The target was a HEAT repeat domain-containing protein from the Terrabacteria group.

Target sequence: MKFIYSPLPEFSDRPTVNELVEKLLEPEFSEVTEELLVLPLAVGENFPDWKYAQDICLRLAEHNNNQIRANACLGLAYIARTKGKLEKHLVKPILLRELRSQTEWRWRVEDAIQDINIYLQWHLAFKHLETS

Starting minibinder: MKEYLKEAKKQIREYSKDKKIVELAEEVIDEMSELVEENSDDDILASVFFRAFVYLVQKGLTREEYVETIERLLVNDGYKVVN

In silico complex, binder last:
């Protein structure tokens, strides 16, 4: 078994990212490719302007596709790792909402919260409460 | 020793003073570094090894669970598995 790095798309051009985001958010858009699934991850990893990257991830966190929403949470964690900054009042409510609402992709949201707690020391609860 | 391994080990040693768990983690990441291709991103690798170590300590993972966590985080961060 080996691990080969498949670099995330660079996505450092705002007009290109804006166009892709508008396309993804269209209500009837159905051709979600692998590249589009990782858009929030790529922007979070590679985009230099952390506030723009945060805005993109927050917008994609409202997508109707639960995998894209979970990836948006992980993209926020990538911003925390690479830039060391997020706006807690905007991000925390989204992370906690997705932690409660996700099923299939909840583990990805848990990983995102764990990473944010590590890098920004927010001390958020990151386990889903099974008793509810 | 590769620079990402030095960085990961530094972060691991700063996070935990339990010699046994640190030695386990360092052995695992040395072994796993041989499974990662040379075109890797060093910052991501150091981050993955350390983030997985935090799970190891917080949840009391077994060696096998620690390896699985590293694999999961590598895939999250843009690695693909090849057999």
């Amino acid at each position: 078994m080996k691990f080969i790095y498949s670099p995330l798309p660079e996505f450092s051009d705002r007009p290109t990212v804006n166009e892709l985001v508008e396309k993804l958010l269209e209500p009837e858009f159905s051709e979600v490719t692998e590249e589009l699934l990782v858009l929030p991850l790529a922007v979070g990893e590679n985009f230099p302007d952390w506030k723009y990257a945060q805005d993109i991830c927050l917008r994609l966190a409202e997508h109707n596709n639960n995998q894209i929403r979970a990836n948006a949470c992980l993209g926020l964690a990538y911003i925390a790792r690479t830039k060391g900054k997020l706006e807690k009042h905007l991000v925390k409510p989204i992370l906690l909402r997705e932690l409660r609402s996700q099923t299939e992709w909840r583990w990805r949201v848990e990983d995102a919260i764990q990473d944010i707690n590590i890098y920004l020391q927010w001390h958020l609860a990151f386990k889903h409460l099974e008793t509810s | 020793m590769k620079e990402y391994l030095k960085e990961a080990k530094k972060q691991i040693r700063e996070y935990s003073k339990d010699k046994k768990i640190v030695e386990l983690a360092e052995e695992v990441i040395d072994e796993m570094s041989e499974l990662v291709e040379e075109n890797s991103d060093d910052d991501i690798l150091a981050s993955v090894f350390f983030r997985a170590f935090v799970y190891l300590v917080q949840k009391g993972l077994t060696r096998e669970e620690y390896v699985e966590t590293i694999e999961r985080l590598l895939v999250n961060d843009g690695y693909k598995v090849v057999n």

All structures and binding effects here were predicted by computation, and none was measured in an experiment.

## Trial 1: E37D

We began with E37D, in a binder loop, which was level with the starting design by the score. The shorter aspartate lost a salt bridge to target Lys2 but kept the backbone hydrogen bond to Phe3 and the packing against Ile4. That salt bridge seemed dispensable, and the starting design remained the baseline.

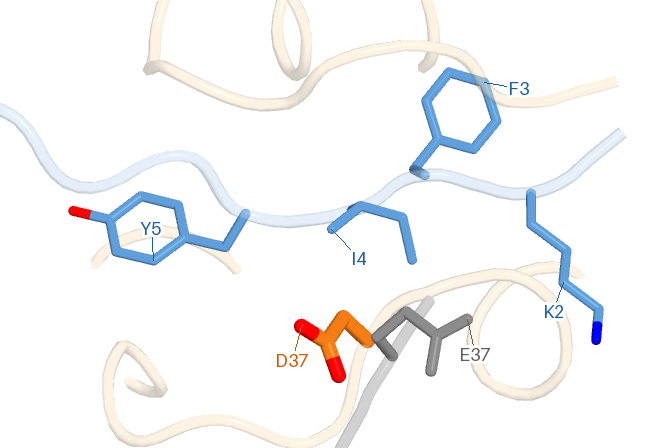
E37D, with the old side chain in gray, the new one in orange, and target Lys2, Phe3, Ile4 and Tyr5 in blue. Each close-up shows one of several predicted models, with close polar atoms joined by dashes; only those that persist from model to model count as bonds in the text.

## Trial 2: G78V

G78V, in the loop before the binder's strand, was expected to enhance affinity and became the baseline. Glycine had offered only a backbone hydrogen bond to target Ser6. Valine kept it and settled against Tyr5 and Leu8, probably helping by covering nonpolar surface.

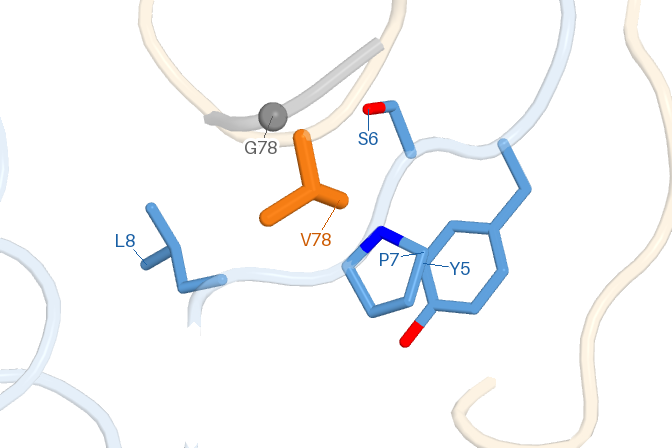
G78V beside target Tyr5, Ser6, Pro7 and Leu8.

## Trial 3: L35E and V78R

Together, L35E in helix 2 and V78R were far superior by the score, and both entered the baseline. Binder Glu35 kept a backbone hydrogen bond to target Phe3 and added one to Lys2, while arginine preserved valine's contacts. Elsewhere, binder Ser47 and Arg51 gained hydrogen bonds to target Tyr119. Neither mutation could be credited alone.

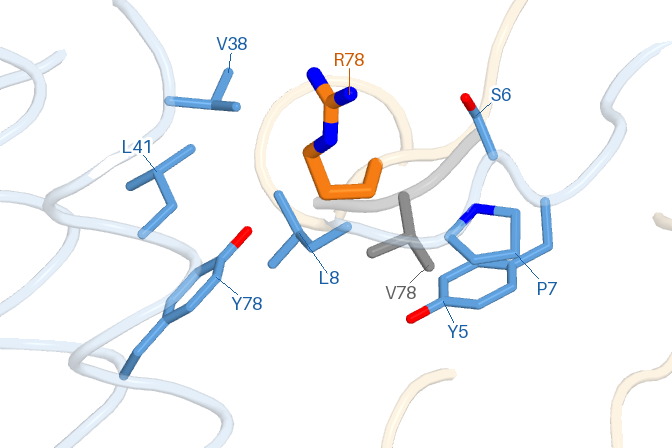
V78R with target Tyr5, Ser6, Leu8 and Val38.

## Trial 4: L73V

A large reduction in affinity was expected from L73V, in helix 4, so it was dropped. Leucine had rested against target Asp111, which valine hardly reached. Binder Arg72 also stopped packing there, and Arg51 lost its bond to target Tyr119, suggesting that leucine's length helped seat the surrounding interface.

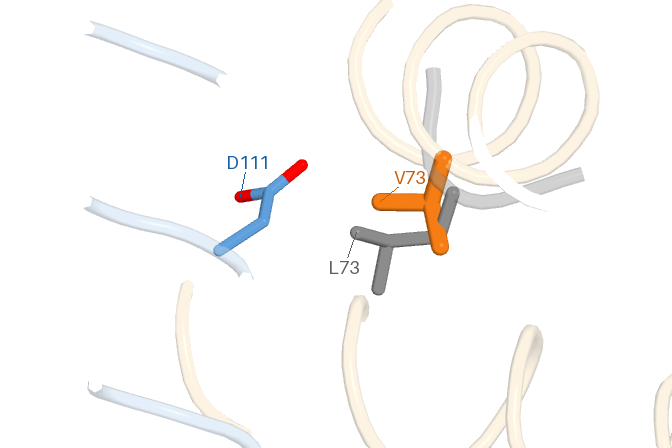
L73V beside target Asp111.

## Trial 5: K59Q

K59Q, in helix 3, proved superior by the score and was carried forward. Lysine had grazed target Lys127, and glutamine grazed both Phe126 and Lys127. Removing a positive charge near another may have eased repulsion. Binder Arg78 also gained a hydrogen bond to the backbone of target Ser6.

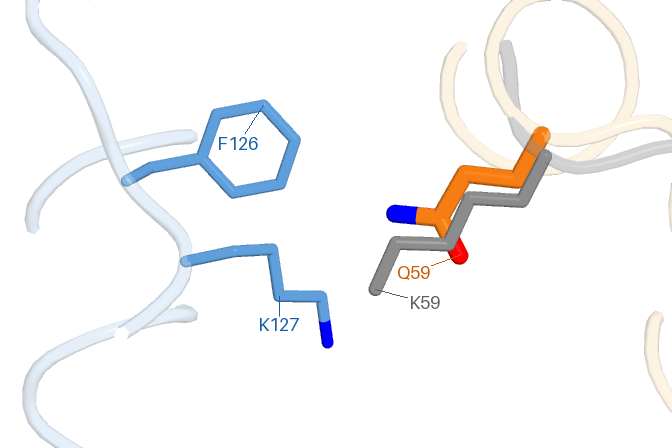
K59Q near target Phe126 and Lys127.

## Trial 6: I44Y

Next came I44Y, also in helix 3, which was far inferior by the score and was set aside. Isoleucine had brushed target Tyr5 and Arg81, and tyrosine brushed only Arg81. Both hydrogen bonds to target Tyr119 disappeared, so the bulky ring may have shifted the helix.

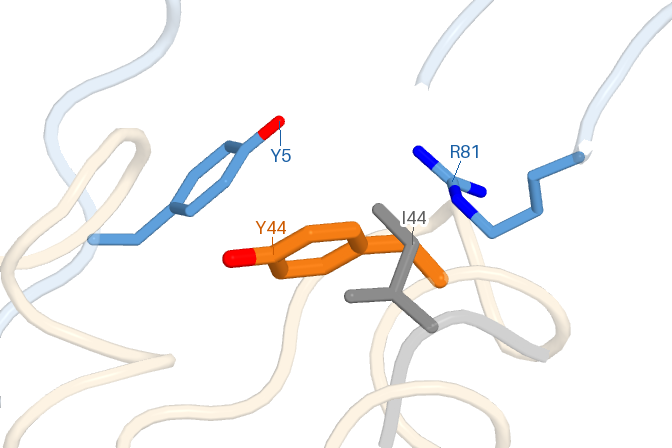
I44Y with target Tyr5 and Arg81.

## Trial 7: Q59Y and L74W

Pairing Q59Y with L74W, in helix 4, was expected to reduce affinity sharply, and neither was kept. The tyrosine leaned on target His128, while tryptophan met target Phe3 as leucine had. Binder Val36 lost its contact with that phenylalanine, and Ser47 its bond to target Tyr119. Either larger ring could have disturbed the fit.

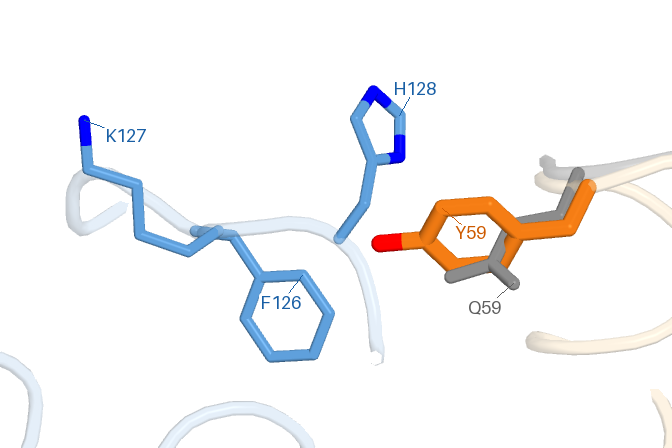
Q59Y near target Phe126, Lys127 and His128.

## Trial 8: E37Q

E37Q left expected affinity about the same, and the baseline stood. Glutamine preserved the contacts with target Phe3, Ile4 and Tyr5 and added packing against Met1. A negative charge appeared unnecessary here.

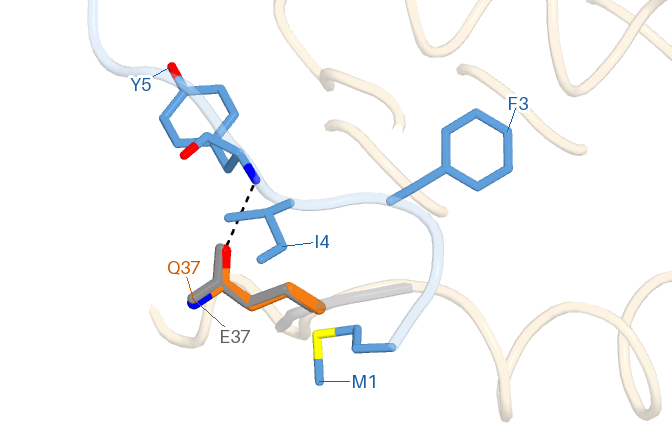
E37Q among target Met1, Phe3, Ile4 and Tyr5.

## Trial 9: R51M

By the score, R51M in helix 3 was far inferior, so arginine stayed. Methionine still lay against target Asp115, Ile118 and Tyr119, but could form neither the salt bridge to Asp115 nor the hydrogen bond to Tyr119. Since the packing survived, arginine's charged tip was probably what mattered.

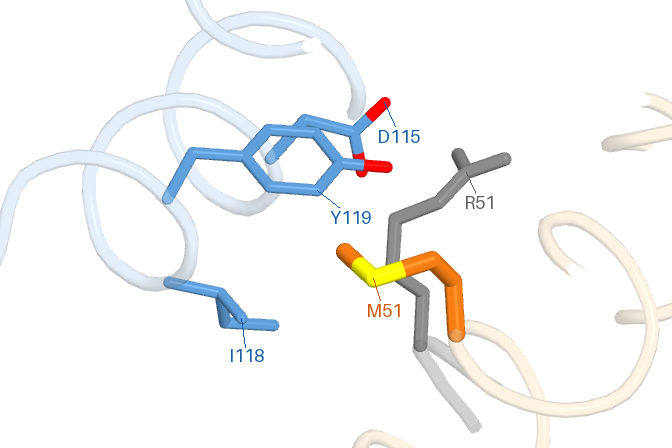
R51M facing target Asp115, Ile118 and Tyr119.

## Trial 10: N39L

The loop mutation N39L roughly matched the baseline by the score and was not adopted. Asparagine and leucine both rested on target Tyr5, so the more hydrophobic side chain found no new partner.

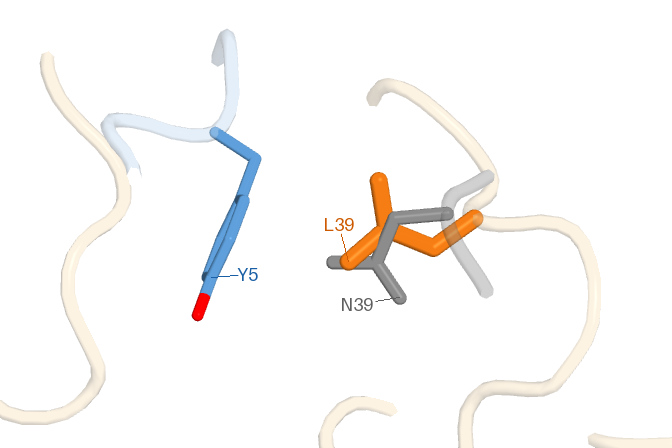
N39L beside target Tyr5.

## Trial 11: N83D

No appreciable change in affinity was expected from N83D, at the binder's C-terminus. Neither residue engaged the target consistently, which likely explained the indifference to charge. The baseline kept asparagine.

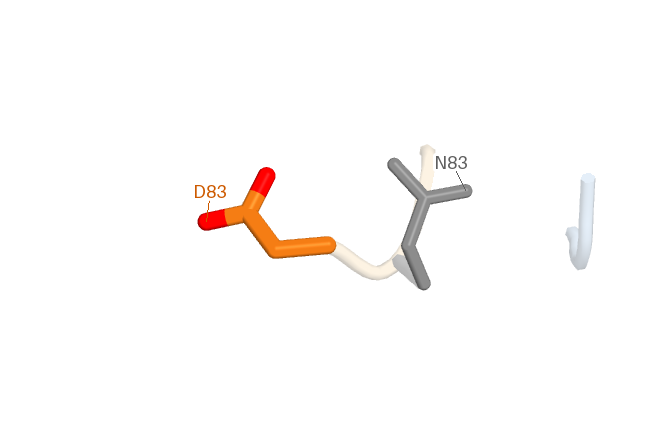
N83D, with no target residue near enough to draw.

## Trial 12: Q59K and E71A

Combining Q59K with E71A, in helix 4, gave a design far inferior by the score, which was discarded. The restored lysine pressed against target Phe126 and Lys127, and alanine, like glutamate, contacted Phe3. Binder Arg51 lost its bond to target Tyr119, and Arg78 its extra bond to target Ser6. Renewed repulsion would fit trial 5, but the alanine's share could not be separated.

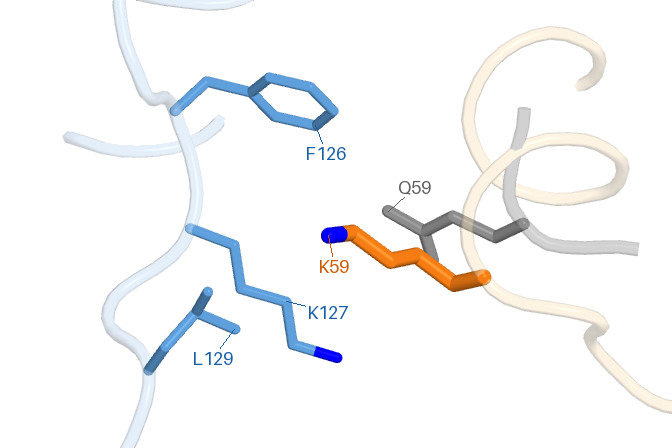
Q59K near target Phe126, Lys127 and Leu129.

## Trial 13: S47V and R78V

S47V, in helix 3, and R78V were together expected to reduce affinity greatly, and the baseline held. Lacking a hydroxyl, binder Val47 traded the bond to target Tyr119 for contact with Arg81, and binder Arg51 also let go of that tyrosine. Binder Val78 still covered target Tyr5 and Leu8 and added Pro7, but lost the extra bond to Ser6. The new packing apparently did not replace the polar contacts, though either mutation could have been responsible.

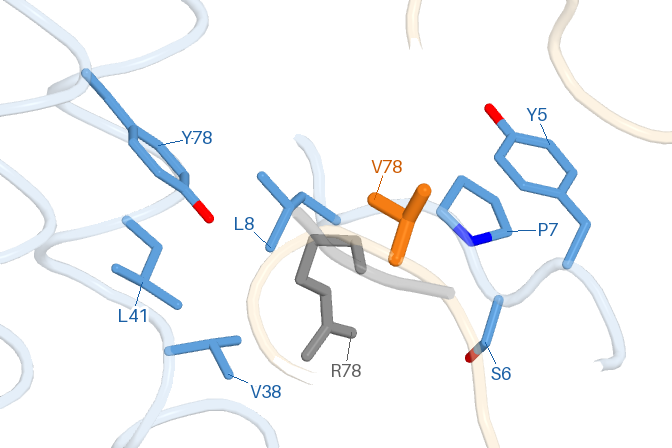
R78V with target Tyr5, Ser6, Pro7 and Leu8.

## Trial 14: E37M and R78K

E37M with R78K came out far inferior by the score and was not retained. Methionine gained packing against target Lys2 but lost the hydrogen bond to the Tyr5 backbone. Lysine preserved the positive charge, yet gave up target Tyr5 and the extra Ser6 bond. Both bonds to target Tyr119 also went. Earlier tolerance at binder position 37 cast suspicion on the lysine without isolating it.

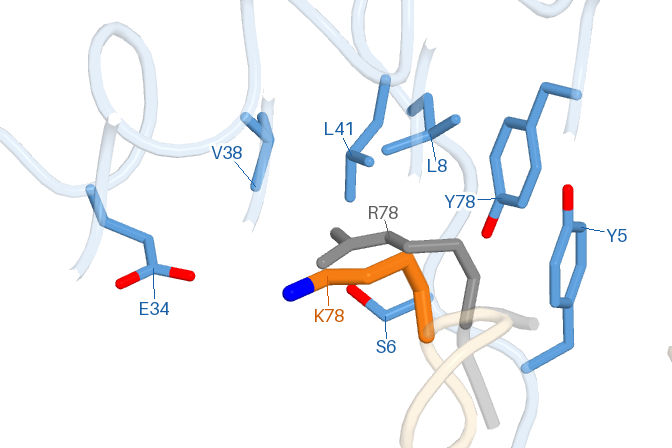
R78K with target Tyr5, Ser6, Leu8 and Glu34.

## Trial 15: E35V and Q58L

With E35V and the helix 3 mutation Q58L, expected affinity was essentially unchanged, as was the baseline. Valine maintained the backbone bond to target Phe3 and touched Lys2, while leucine gave up glutamine's hydrogen bond to target Gln114. Unless the effects cancelled, neither replaced side chain was essential.

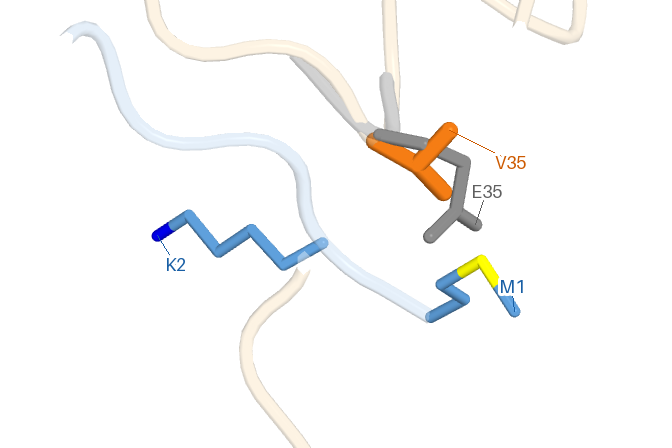
E35V beside target Met1 and Lys2.

## Trial 16: E37G

E37G was on a par with the baseline by the score and was not taken up. Glycine lost the contacts with target Ile4 and Tyr5, leaving only the backbone bond to Phe3. This position therefore seemed to work mainly through its backbone.

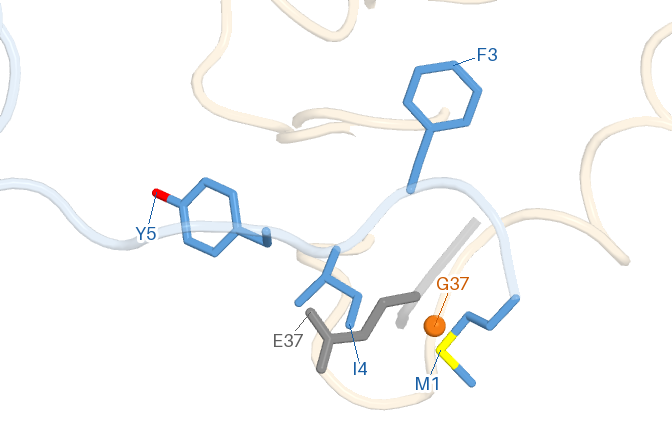
E37G among target Met1, Phe3, Ile4 and Tyr5.

## Trial 17: I44T and D77A

A steep reduction in affinity was expected when I44T joined D77A, in helix 4, and both were dropped. Threonine only skimmed target Arg81. Alanine removed a negative charge near target Asp115 and lightly touched Tyr5 and Tyr78. Both hydrogen bonds to target Tyr119 vanished, which may have outweighed any relief from repulsion, although neither mutation was tested alone.

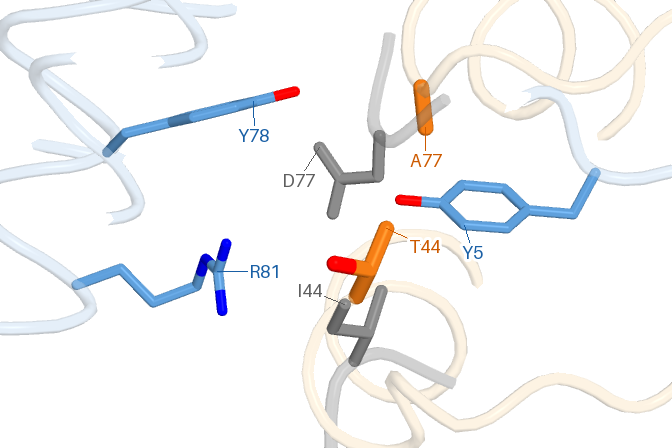
D77A and I44T with target Tyr5, Tyr78 and Arg81.

## What the predictions favored

The best design came from trial 5. It carried L35E, K59Q and G78R and was far superior to the start by the score.

Final sequence: MKEYLKEAKKQIREYSKDKKIVELAEEVIDEMSEEVEENSDDDILASVFFRAFVYLVQQGLTREEYVETIERLLVNDRYKVVN

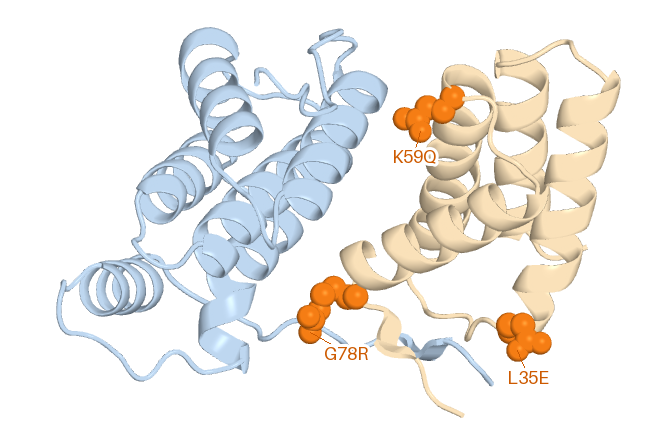
The final complex, with the target in pale blue, the binder in pale orange, and side chains that differ from the start as orange spheres.

The predictions favored a binder that held two regions. Along the target's N-terminal stretch, from Lys2 to Ser6, binder positions 35, 37, 78, 80 and 82 supplied backbone hydrogen bonds. Position 78 benefited from a side chain reaching target Tyr5 and Leu8, with arginine in the best design. Binder positions 37, 39 and 83 tolerated change.

On the target's helical face, the favored binder had Arg51 pairing with target Asp115, a full-length Leu73 against target Asp111, and glutamine rather than lysine at position 59. Binder Ser47 and Arg51 both hydrogen-bonded to target Tyr119. Every large setback lost at least one of those bonds, although trial 2 improved despite losing the serine's.

The changes to avoid were removing the charged tip at binder position 51, shortening 73 and placing a bulky ring at 44. On weaker evidence from paired mutations, the predictions also favored keeping a small hydroxyl at 47 and leucine at 74.